Researcher: The binder covers a mostly helical surface of RelA, the bifunctional (p)ppGpp synthase/hydrolase, here a fragment from Bacteria candidate phyla. The binder is an antibody Fv, numbered sequentially along each chain.

The target sequence is: MGKDLRVIFVKLADRIHNLQTLHYHPEANKREKIALETMKIYVPIAKRLGLYQYQVALENACFKILYPEEFERII

The starting design is: VH: EVKLVESGGGLVKLGGSLKLSCAASGFTFSNYAMSWVRQTPEKRLELVAAISSSGSSTYYPDTVKGLFTISRDNAKNTLYLQMSRLKSEDTALYYCTRDPFSRYIIYIMDYWGQGTSVTVSS VL: DIVLTQSTSSLSASLGDRVTITCRASQDIRIFLSWYQQRPDGTVKLLIYYADVLESGVPSRFSGSGSGTDYSLTITNLEQEDIATYFCQQMRPRSPPTFGGGTKLEIK

Backbone model:
Amino acid sequence: MGKDLRVIFVKLADRIHNLQTLHYHPEANKREKIALETMKIYVPIAKRLGLYQYQVALENACFKILYPEEFERII
Amino acid sequence: EVKLVESGGGLVKLGGSLKLSCAASGFTFSNYAMSWVRQTPEKRLELVAAISSSGSSTYYPDTVKGLFTISRDNAKNTLYLQMSRLKSEDTALYYCTRDPFSRYIIYIMDYWGQGTSVTVSS
Amino acid sequence: DIVLTQSTSSLSASLGDRVTITCRASQDIRIFLSWYQQRPDGTVKLLIYYADVLESGVPSRFSGSGSGTDYSLTITNLEQEDIATYFCQQMRPRSPPTFGGGTKLEIK
Repeated sequence: MGKDLRVIFVKLADRIHNLQTLHYHPEANKREKIALETMKIYVPIAKRLGLYQYQVALENACFKILYPEEFERII
Repeated sequence: EVKLVESGGGLVKLGGSLKLSCAASGFTFSNYAMSWVRQTPEKRLELVAAISSSGSSTYYPDTVKGLFTISRDNAKNTLYLQMSRLKSEDTALYYCTRDPFSRYIIYIMDYWGQGTSVTVSS
Repeated sequence: DIVLTQSTSSLSASLGDRVTITCRASQDIRIFLSWYQQRPDGTVKLLIYYADVLESGVPSRFSGSGSGTDYSLTITNLEQEDIATYFCQQMRPRSPPTFGGGTKLEIK
């Protein structure tokens, strides 16, 4: 776990970047799959490690993809 | 350890009012959307209110819109449900629930309190 | 509103069994479905969200599946602590969230 912690931070940062560039994906099914994978894998990791800023960034990006109309109404 | 403790239930007459509270601990309350879910005597579950982490957005089903008001005090880590003009069909066990997503209401209830009982009598 | 129907209201099974609880939606809810366990003492736990995502701390003998209108919760290697009522709940965007009627699981 100690030596793998650096790998985990890199994976979290890469996922956040991937979510931020998802508008380049034309297919809604692909965007939804990435968001669901993020909710299933990356958010729980961020929660377990207490990485609140990563957790919020991941959740916000997923909310925008999964609930686009709700996201626009809240802003 | 996430804890949600409801209080304020009891016996109330038709047309009366009641304010429920939910004390939250074990997590940063201000980061989470919250809701109230009730269970009727017939054991049916119904969402009756939800609120975003800041309190800026709320949801009510038509059955209680204009009658119930959800609110929160993030400084006190407390969620509230103000109920007005109570009817017999409002008799239920009222649960406080947490939405696992930060800030937004997405209607997933990852932690539930023990519930507080409300009985509306004539 | 989207109606969720759990066609089996009560189910009896033996320890170690595999059981499947079903939930049918009146409209396509895509993957926006959760499963909850309510124990006899009234405590409620989230088991599954987004149809098949296992909540943290939930034993791997629980699993969810389904798409569109047909969903199921499967419990393998049934244990005494699994005596509970199981509810499905949909949270499809732009629709009022609704719960199924519940399926009570008993150990014979």

What does that surface offer?

Modeller: Its helices carry nonpolar L36, M39 and F63 among charged residues such as K40, K47 and E59, with Y67 in a loop. Every structure and outcome here is a computational prediction, not an experimental observation. Each candidate is compared with the reference, the best design so far.

Researcher: What does the edit light-chain R94G, in CDR-L3, do?

Modeller: It is computed to be favorable, and becomes the reference. Arginine forms a salt bridge with target E69 and a backbone hydrogen bond to E70, whereas glycine only grazes E69. Those losses don't explain a gain. Contacts shift elsewhere too, so glycine's flexibility may let the loops settle differently.

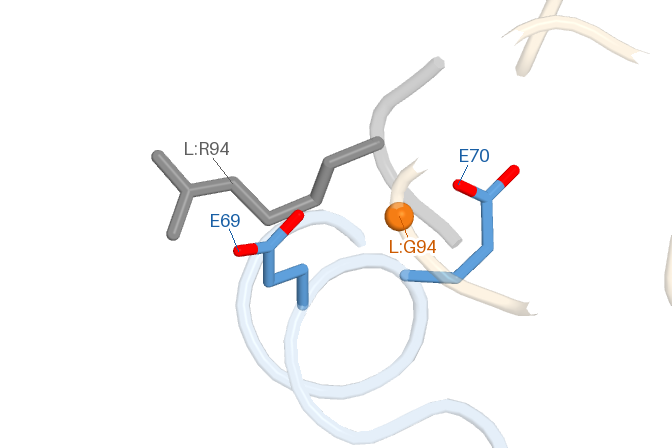
Light-chain R94G near target E69 and E70, with the old side chain gray, the new one orange and target residues blue. Only one of the repeated predictions is pictured each time, with dashes for its possible hydrogen bonds; the text follows the consensus of the predictions, so the two can differ.

Researcher: And heavy-chain P100V and D110E with light-chain P93T?

Modeller: This candidate is expected to be a stronger binder, so all three edits carry forward. In CDR-H3, V100 touches the target only lightly, as proline does, but the longer E110 turns a marginal contact with target K47 into a salt bridge. T93 keeps proline's contact with target Y67, trades L66 for P68, and hydrogen-bonds to E70 and the E69 backbone. The polar additions plausibly help, though their shares are unresolved.

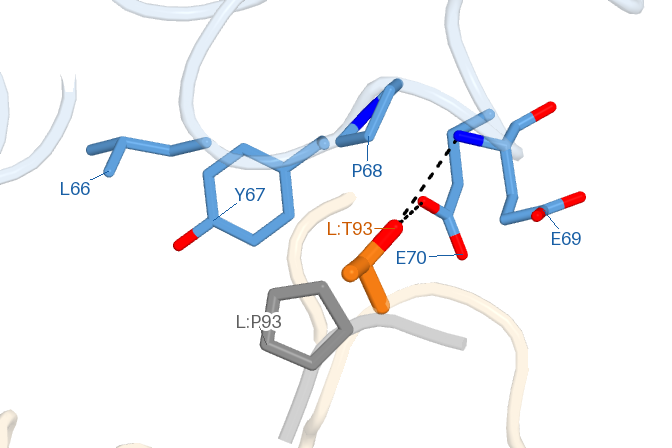
Light-chain P93T beside target L66 through E70.

Researcher: What about heavy-chain Y32D with light-chain F32R and D52S?

Modeller: They are expected to reduce affinity greatly. Heavy-chain 32 loses its slight contact with target Q55. Light-chain R32, in CDR-L1, gains a salt bridge to target E32 and a hydrogen bond to the L66 backbone, but gives up phenylalanine's packing against L66 and Y67. S52 drops the salt bridge to target K40. The new polar contacts apparently cannot repay the combined losses.

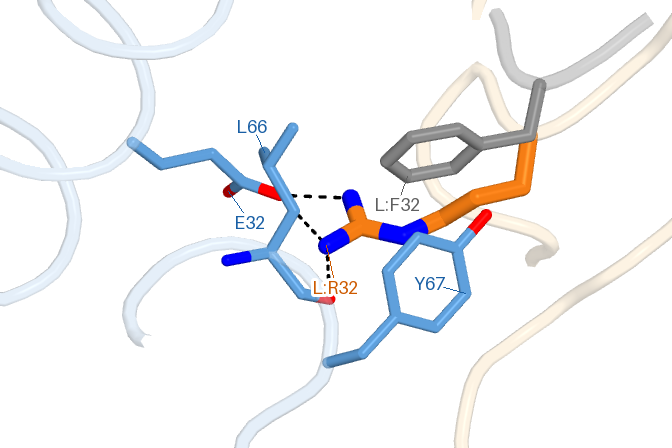
Light-chain F32R with target E32, L66 and Y67.

Researcher: How does light-chain Y50F, in CDR-L2, fare?

Modeller: It is much less likely to bind, by the model. Tyrosine lies against target L36, M39 and K40 and hydrogen-bonds to Y67; phenylalanine keeps only M39. Light-chain T93 also loses its hydrogen bonds. Since only a hydroxyl is removed, that group probably holds the ring, and the surrounding interface, in place.

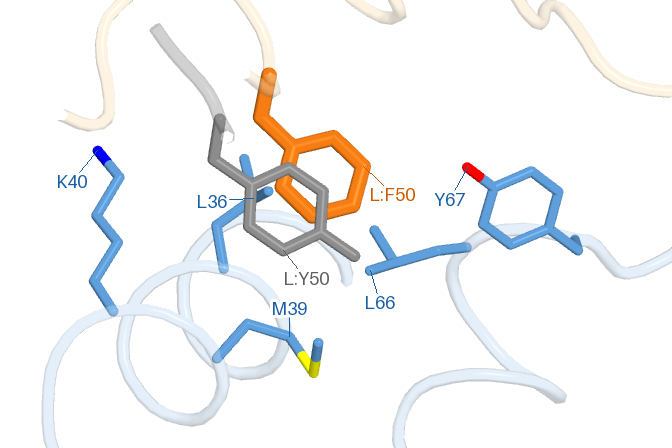
Light-chain Y50F among target L36, M39, K40 and Y67.

Researcher: And heavy-chain F101I, in CDR-H3?

Modeller: That is computed to be strongly unfavorable. Phenylalanine spans target M39, E59 and F63, while isoleucine reaches only E59, and light-chain T93 again loses its hydrogen bonds. A shorter, branched side chain seems a poor substitute for the flat ring.

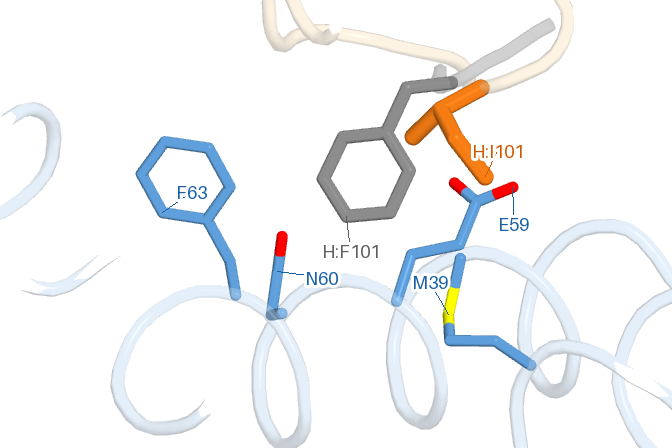
Heavy-chain F101I near target M39, E59 and F63.

Researcher: Suppose we combine heavy-chain Y104L and I106M with light-chain T93Y.

Modeller: The result is expected to be a far weaker binder. L104 retains target F63 and adds I74, and M106 touches F63 and Y67 just as isoleucine does. Y93 keeps target Y67 but loses P68 and threonine's hydrogen bonds, while light-chain Y50 loses its bond to Y67. The lost polar contacts are a plausible cause, but no edit is isolated.

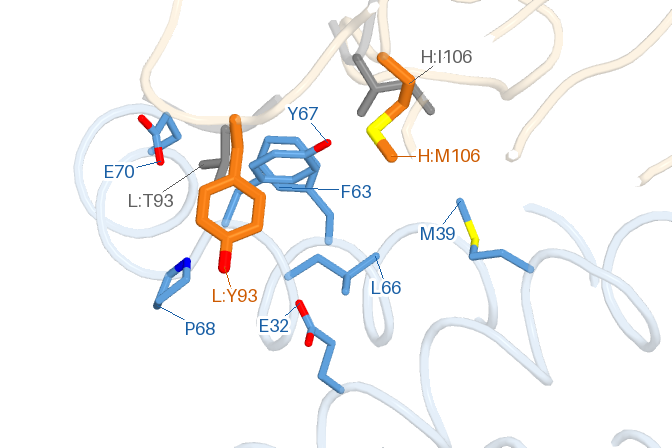
Light-chain T93Y and heavy-chain I106M with target residues including F63, Y67, P68 and E70.

Researcher: What if heavy-chain Y104L comes with light-chain V53Y?

Modeller: The pair is expected to reduce affinity sharply. Leucine preserves the contact with target F63, and Y53 adds P44 to valine's contact with K40. Light-chain T93 loses its bond to the target E69 backbone, but the contacts hardly explain so large a drop.

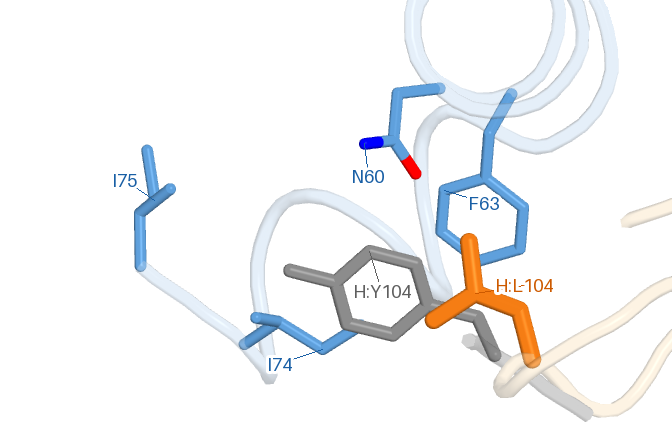
Heavy-chain Y104L near target N60, F63 and I74.

Researcher: How about heavy-chain F101K alone?

Modeller: By the model, it is far less likely to bind. The ring's contacts with target M39, E59 and F63 give way to a complex that cannot be placed reliably. Lysine might seem a partner for E59, but burying a charge beside methionine and phenylalanine is probably costly.

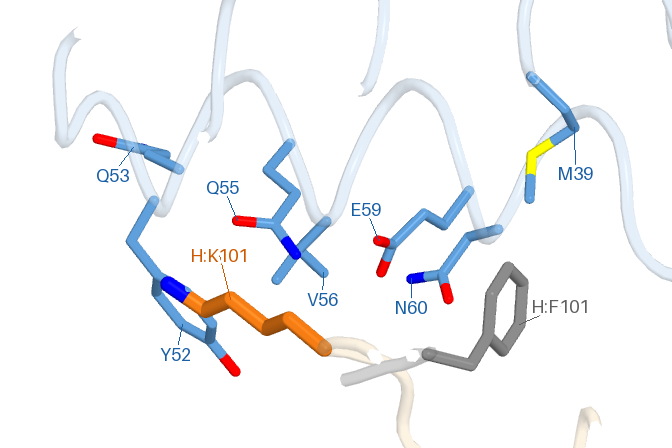
Heavy-chain F101K laid onto the earlier design's pose, near target M39, V56 and E59.

Researcher: What happens with light-chain T93H?

Modeller: It is computed to be unfavorable. Histidine keeps target Y67 and P68, adds L66 and hydrogen-bonds to E69, but lacks threonine's bonds to E70 and the E69 backbone. A small hydroxyl side chain appears to fit here better than a ring that touches more.

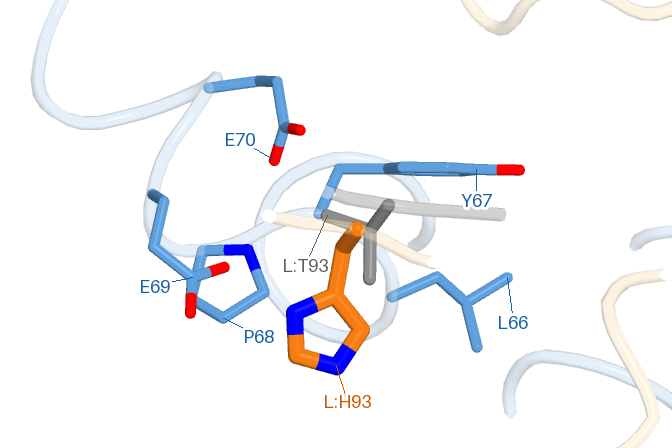
Light-chain T93H beside target L66 through E70.

Researcher: And restoring two starting residues, with heavy-chain E110D and light-chain T93P?

Modeller: That candidate is expected to be a weaker binder. Aspartate still forms the salt bridge with target K47. Proline keeps only target Y67, having no hydroxyl or backbone NH to donate, and neighboring G94 loses its bond to E70. This points toward position 93, although the edits come together.

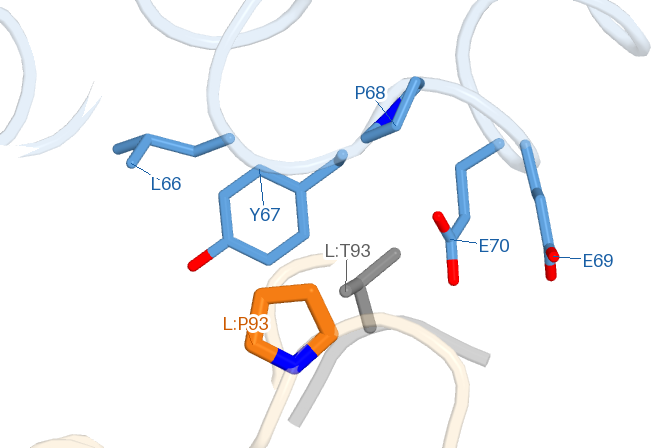
Light-chain T93P beside target L66 through E70.

Researcher: What of heavy-chain F101L with light-chain F32N?

Modeller: Together they are computed to be highly unfavorable. Leucine preserves the contacts with target M39, E59 and F63. Asparagine merely brushes target Y67, where phenylalanine rests against both L66 and Y67. That lost packing is the clearer suspect, though leucine may also fit less snugly.

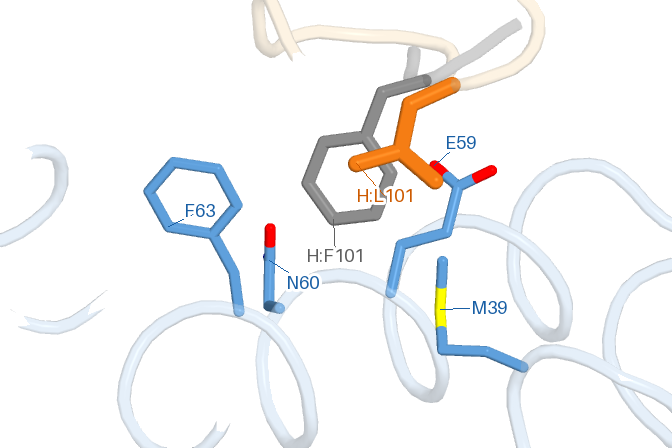
Heavy-chain F101L near target M39, E59 and F63.

Researcher: Does light-chain R30K, in CDR-L1, matter?

Modeller: It is expected to leave affinity about unchanged, and the reference stays. Arginine's salt bridge to target E32 fades to a faint contact, and light-chain T93 loses its bond to the E69 backbone. That salt bridge seems to contribute little.

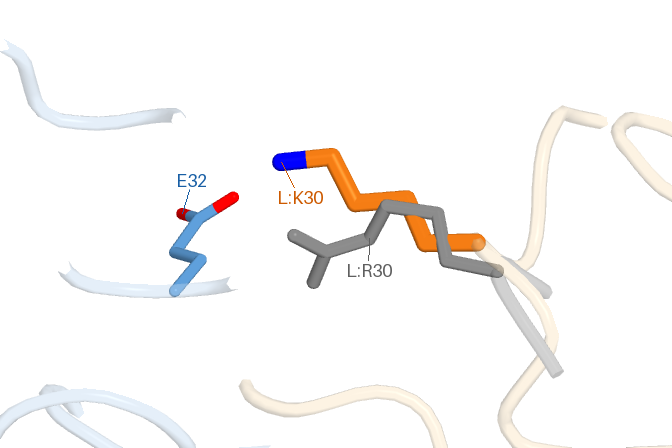
Light-chain R30K with target E32.

Researcher: Take heavy-chain N31W and Y104S with light-chain Y50Q.

Modeller: This is much less likely to bind, by the model, and its position on the target is uncertain. In the reference, N31 hydrogen-bonds to target Y52, Y104 touches F63, and Y50 links L36, M39, K40 and Y67. Removing two aromatic rings while adding bulk at 31 could disturb all three areas.

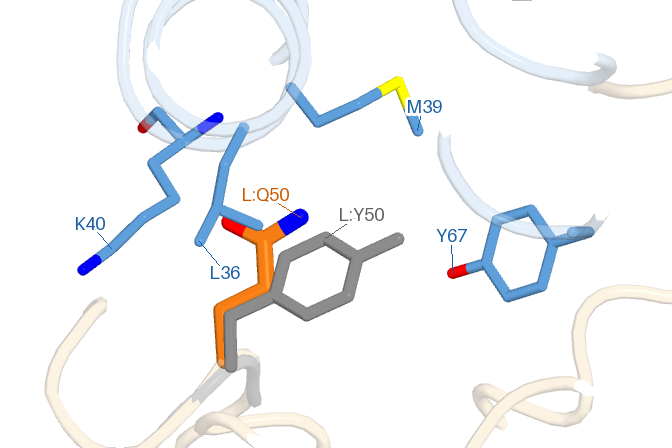
Light-chain Y50Q laid onto the earlier design's pose, among target L36, M39, K40 and Y67.

Researcher: And heavy-chain V100I and F101K with light-chain T93P?

Modeller: They are expected to reduce affinity severely, and no dependable arrangement emerges. V100 has only light contacts to lose, but the F101 ring and T93 hydroxyl both go. F101K does comparable harm alone, so this says little about isoleucine.

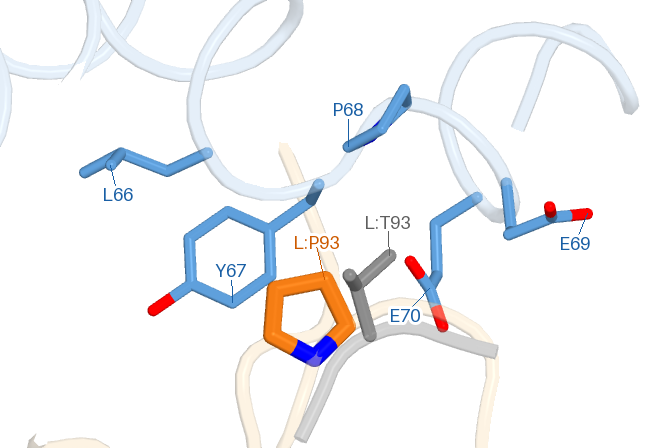
Light-chain T93P laid onto the earlier design's pose, beside target L66 through E70.

Researcher: What about heavy-chain N31D with F101K?

Modeller: The combination is computed to be very unfavorable, again with no trustworthy placement. It alters the CDR-H1 partner of target Y52 and removes the ring against M39 and F63. The lysine could account for the drop, leaving aspartate's own effect unknown.

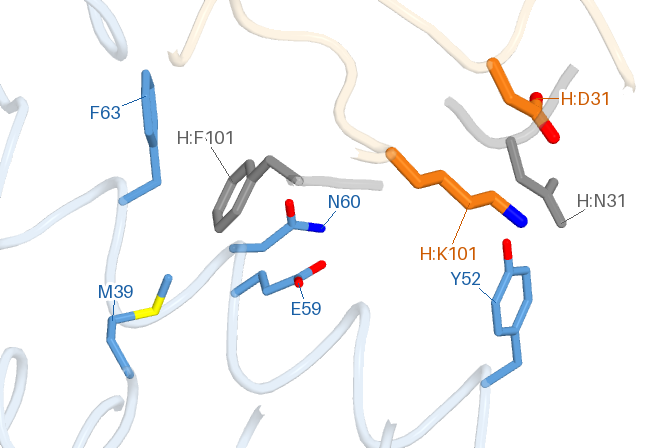
Heavy-chain F101K and N31D with target M39, Y52, E59 and F63.

Researcher: And heavy-chain S54D with F101K?

Modeller: That is expected to be a much weaker binder, whose docking remains unresolved. S54, in CDR-H2, has no lasting contact with the target, and an acid there evidently cannot offset losing the phenylalanine.

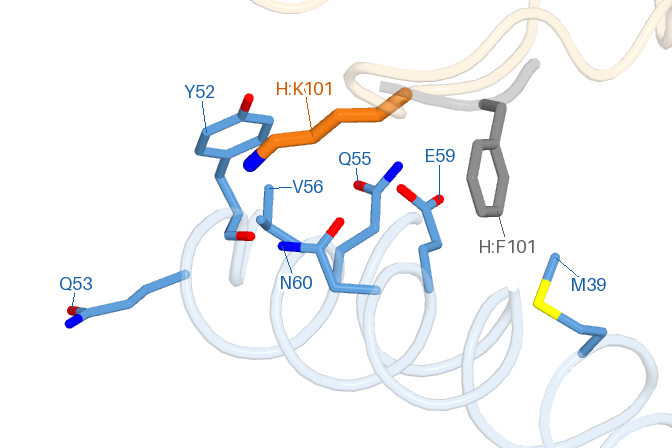
Heavy-chain F101K laid onto the earlier design's pose, near target M39, Q55 and E59.

Researcher: How do heavy-chain E110K and light-chain D52S fare?

Modeller: By the model, the candidate is far less likely to bind. K110 replaces the salt bridge to target K47 with a nearby like charge, and S52 offers target K40 a hydrogen bond in place of a salt bridge. Heavy-chain F101 also loses target F63. Both lysines on the target seem to prefer acidic partners, though the two edits cannot be separated.

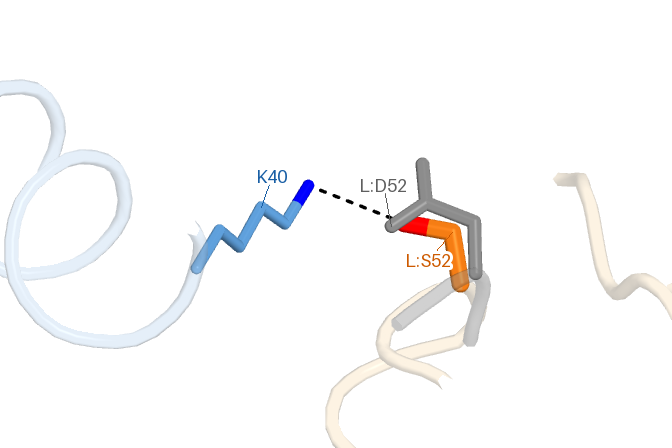
Light-chain D52S with target K40.

Researcher: What do heavy-chain I105P and light-chain V53T do?

Modeller: They are expected to enhance affinity, and this becomes the reference. Proline gives up isoleucine's slight touch on target F63, while threonine keeps valine's contact with K40. Heavy-chain Y32 gains a hydrogen bond to target Q55, and V100 a backbone bond to K47. Proline may stiffen CDR-H3 helpfully, and threonine may suit its charged surroundings, but neither is tested alone.

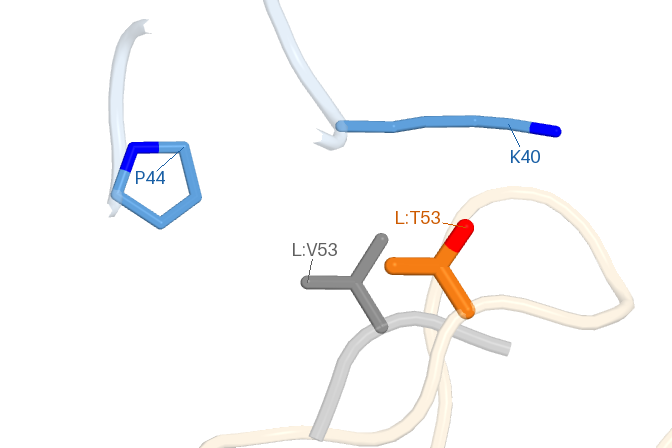
Light-chain V53T near target K40 and P44.

Researcher: Which design is best overall?

Modeller: That one, which is expected to be a much stronger binder than the start. It carries heavy-chain P100V, I105P and D110E with light-chain V53T, P93T and R94G, and its interface is predicted with confidence.

Its sequence is: VH: EVKLVESGGGLVKLGGSLKLSCAASGFTFSNYAMSWVRQTPEKRLELVAAISSSGSSTYYPDTVKGLFTISRDNAKNTLYLQMSRLKSEDTALYYCTRDVFSRYPIYIMEYWGQGTSVTVSS VL: DIVLTQSTSSLSASLGDRVTITCRASQDIRIFLSWYQQRPDGTVKLLIYYADTLESGVPSRFSGSGSGTDYSLTITNLEQEDIATYFCQQMRTGSPPTFGGGTKLEIK

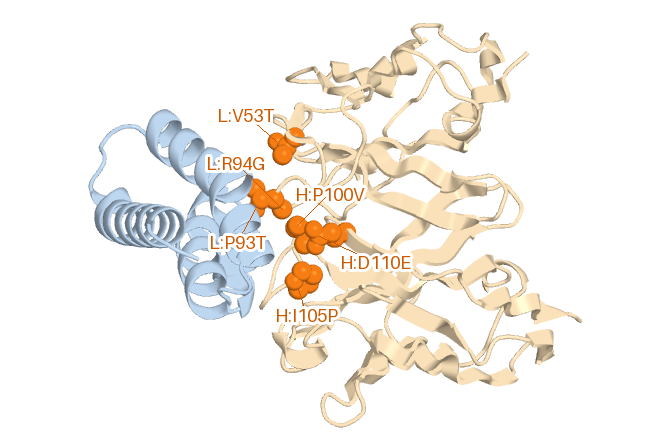
The final complex, with the target pale blue, the binder pale orange and side chains that differ from the start as orange spheres.

Researcher: So what does this target want from a binder?

Modeller: The predictions favor aromatic and nonpolar cover over target L36, M39, F63, L66 and Y67. The clearest needs are phenylalanine at heavy-chain 101 and tyrosine, hydroxyl included, at light-chain 50. Light-chain F32 and heavy-chain Y104 and I106 complete that cover, though evidence for them comes only from combined edits.

Around it, they favor small residues in CDR-L3, with threonine at light-chain 93 bonding to target E69 and E70 and glycine at 94. Acids at heavy-chain 110 and light-chain 52 meet target K47 and K40, and the best design adds proline at heavy-chain 105 and threonine at light-chain 53.

They argue against lysine or isoleucine at heavy-chain 101, bulky rings at light-chain 93, and a positive charge facing target K47. Trading aromatic packing for a salt bridge also looks unwise, since the bridges from light-chain 30 and 94 to target E32 and E69 appear dispensable.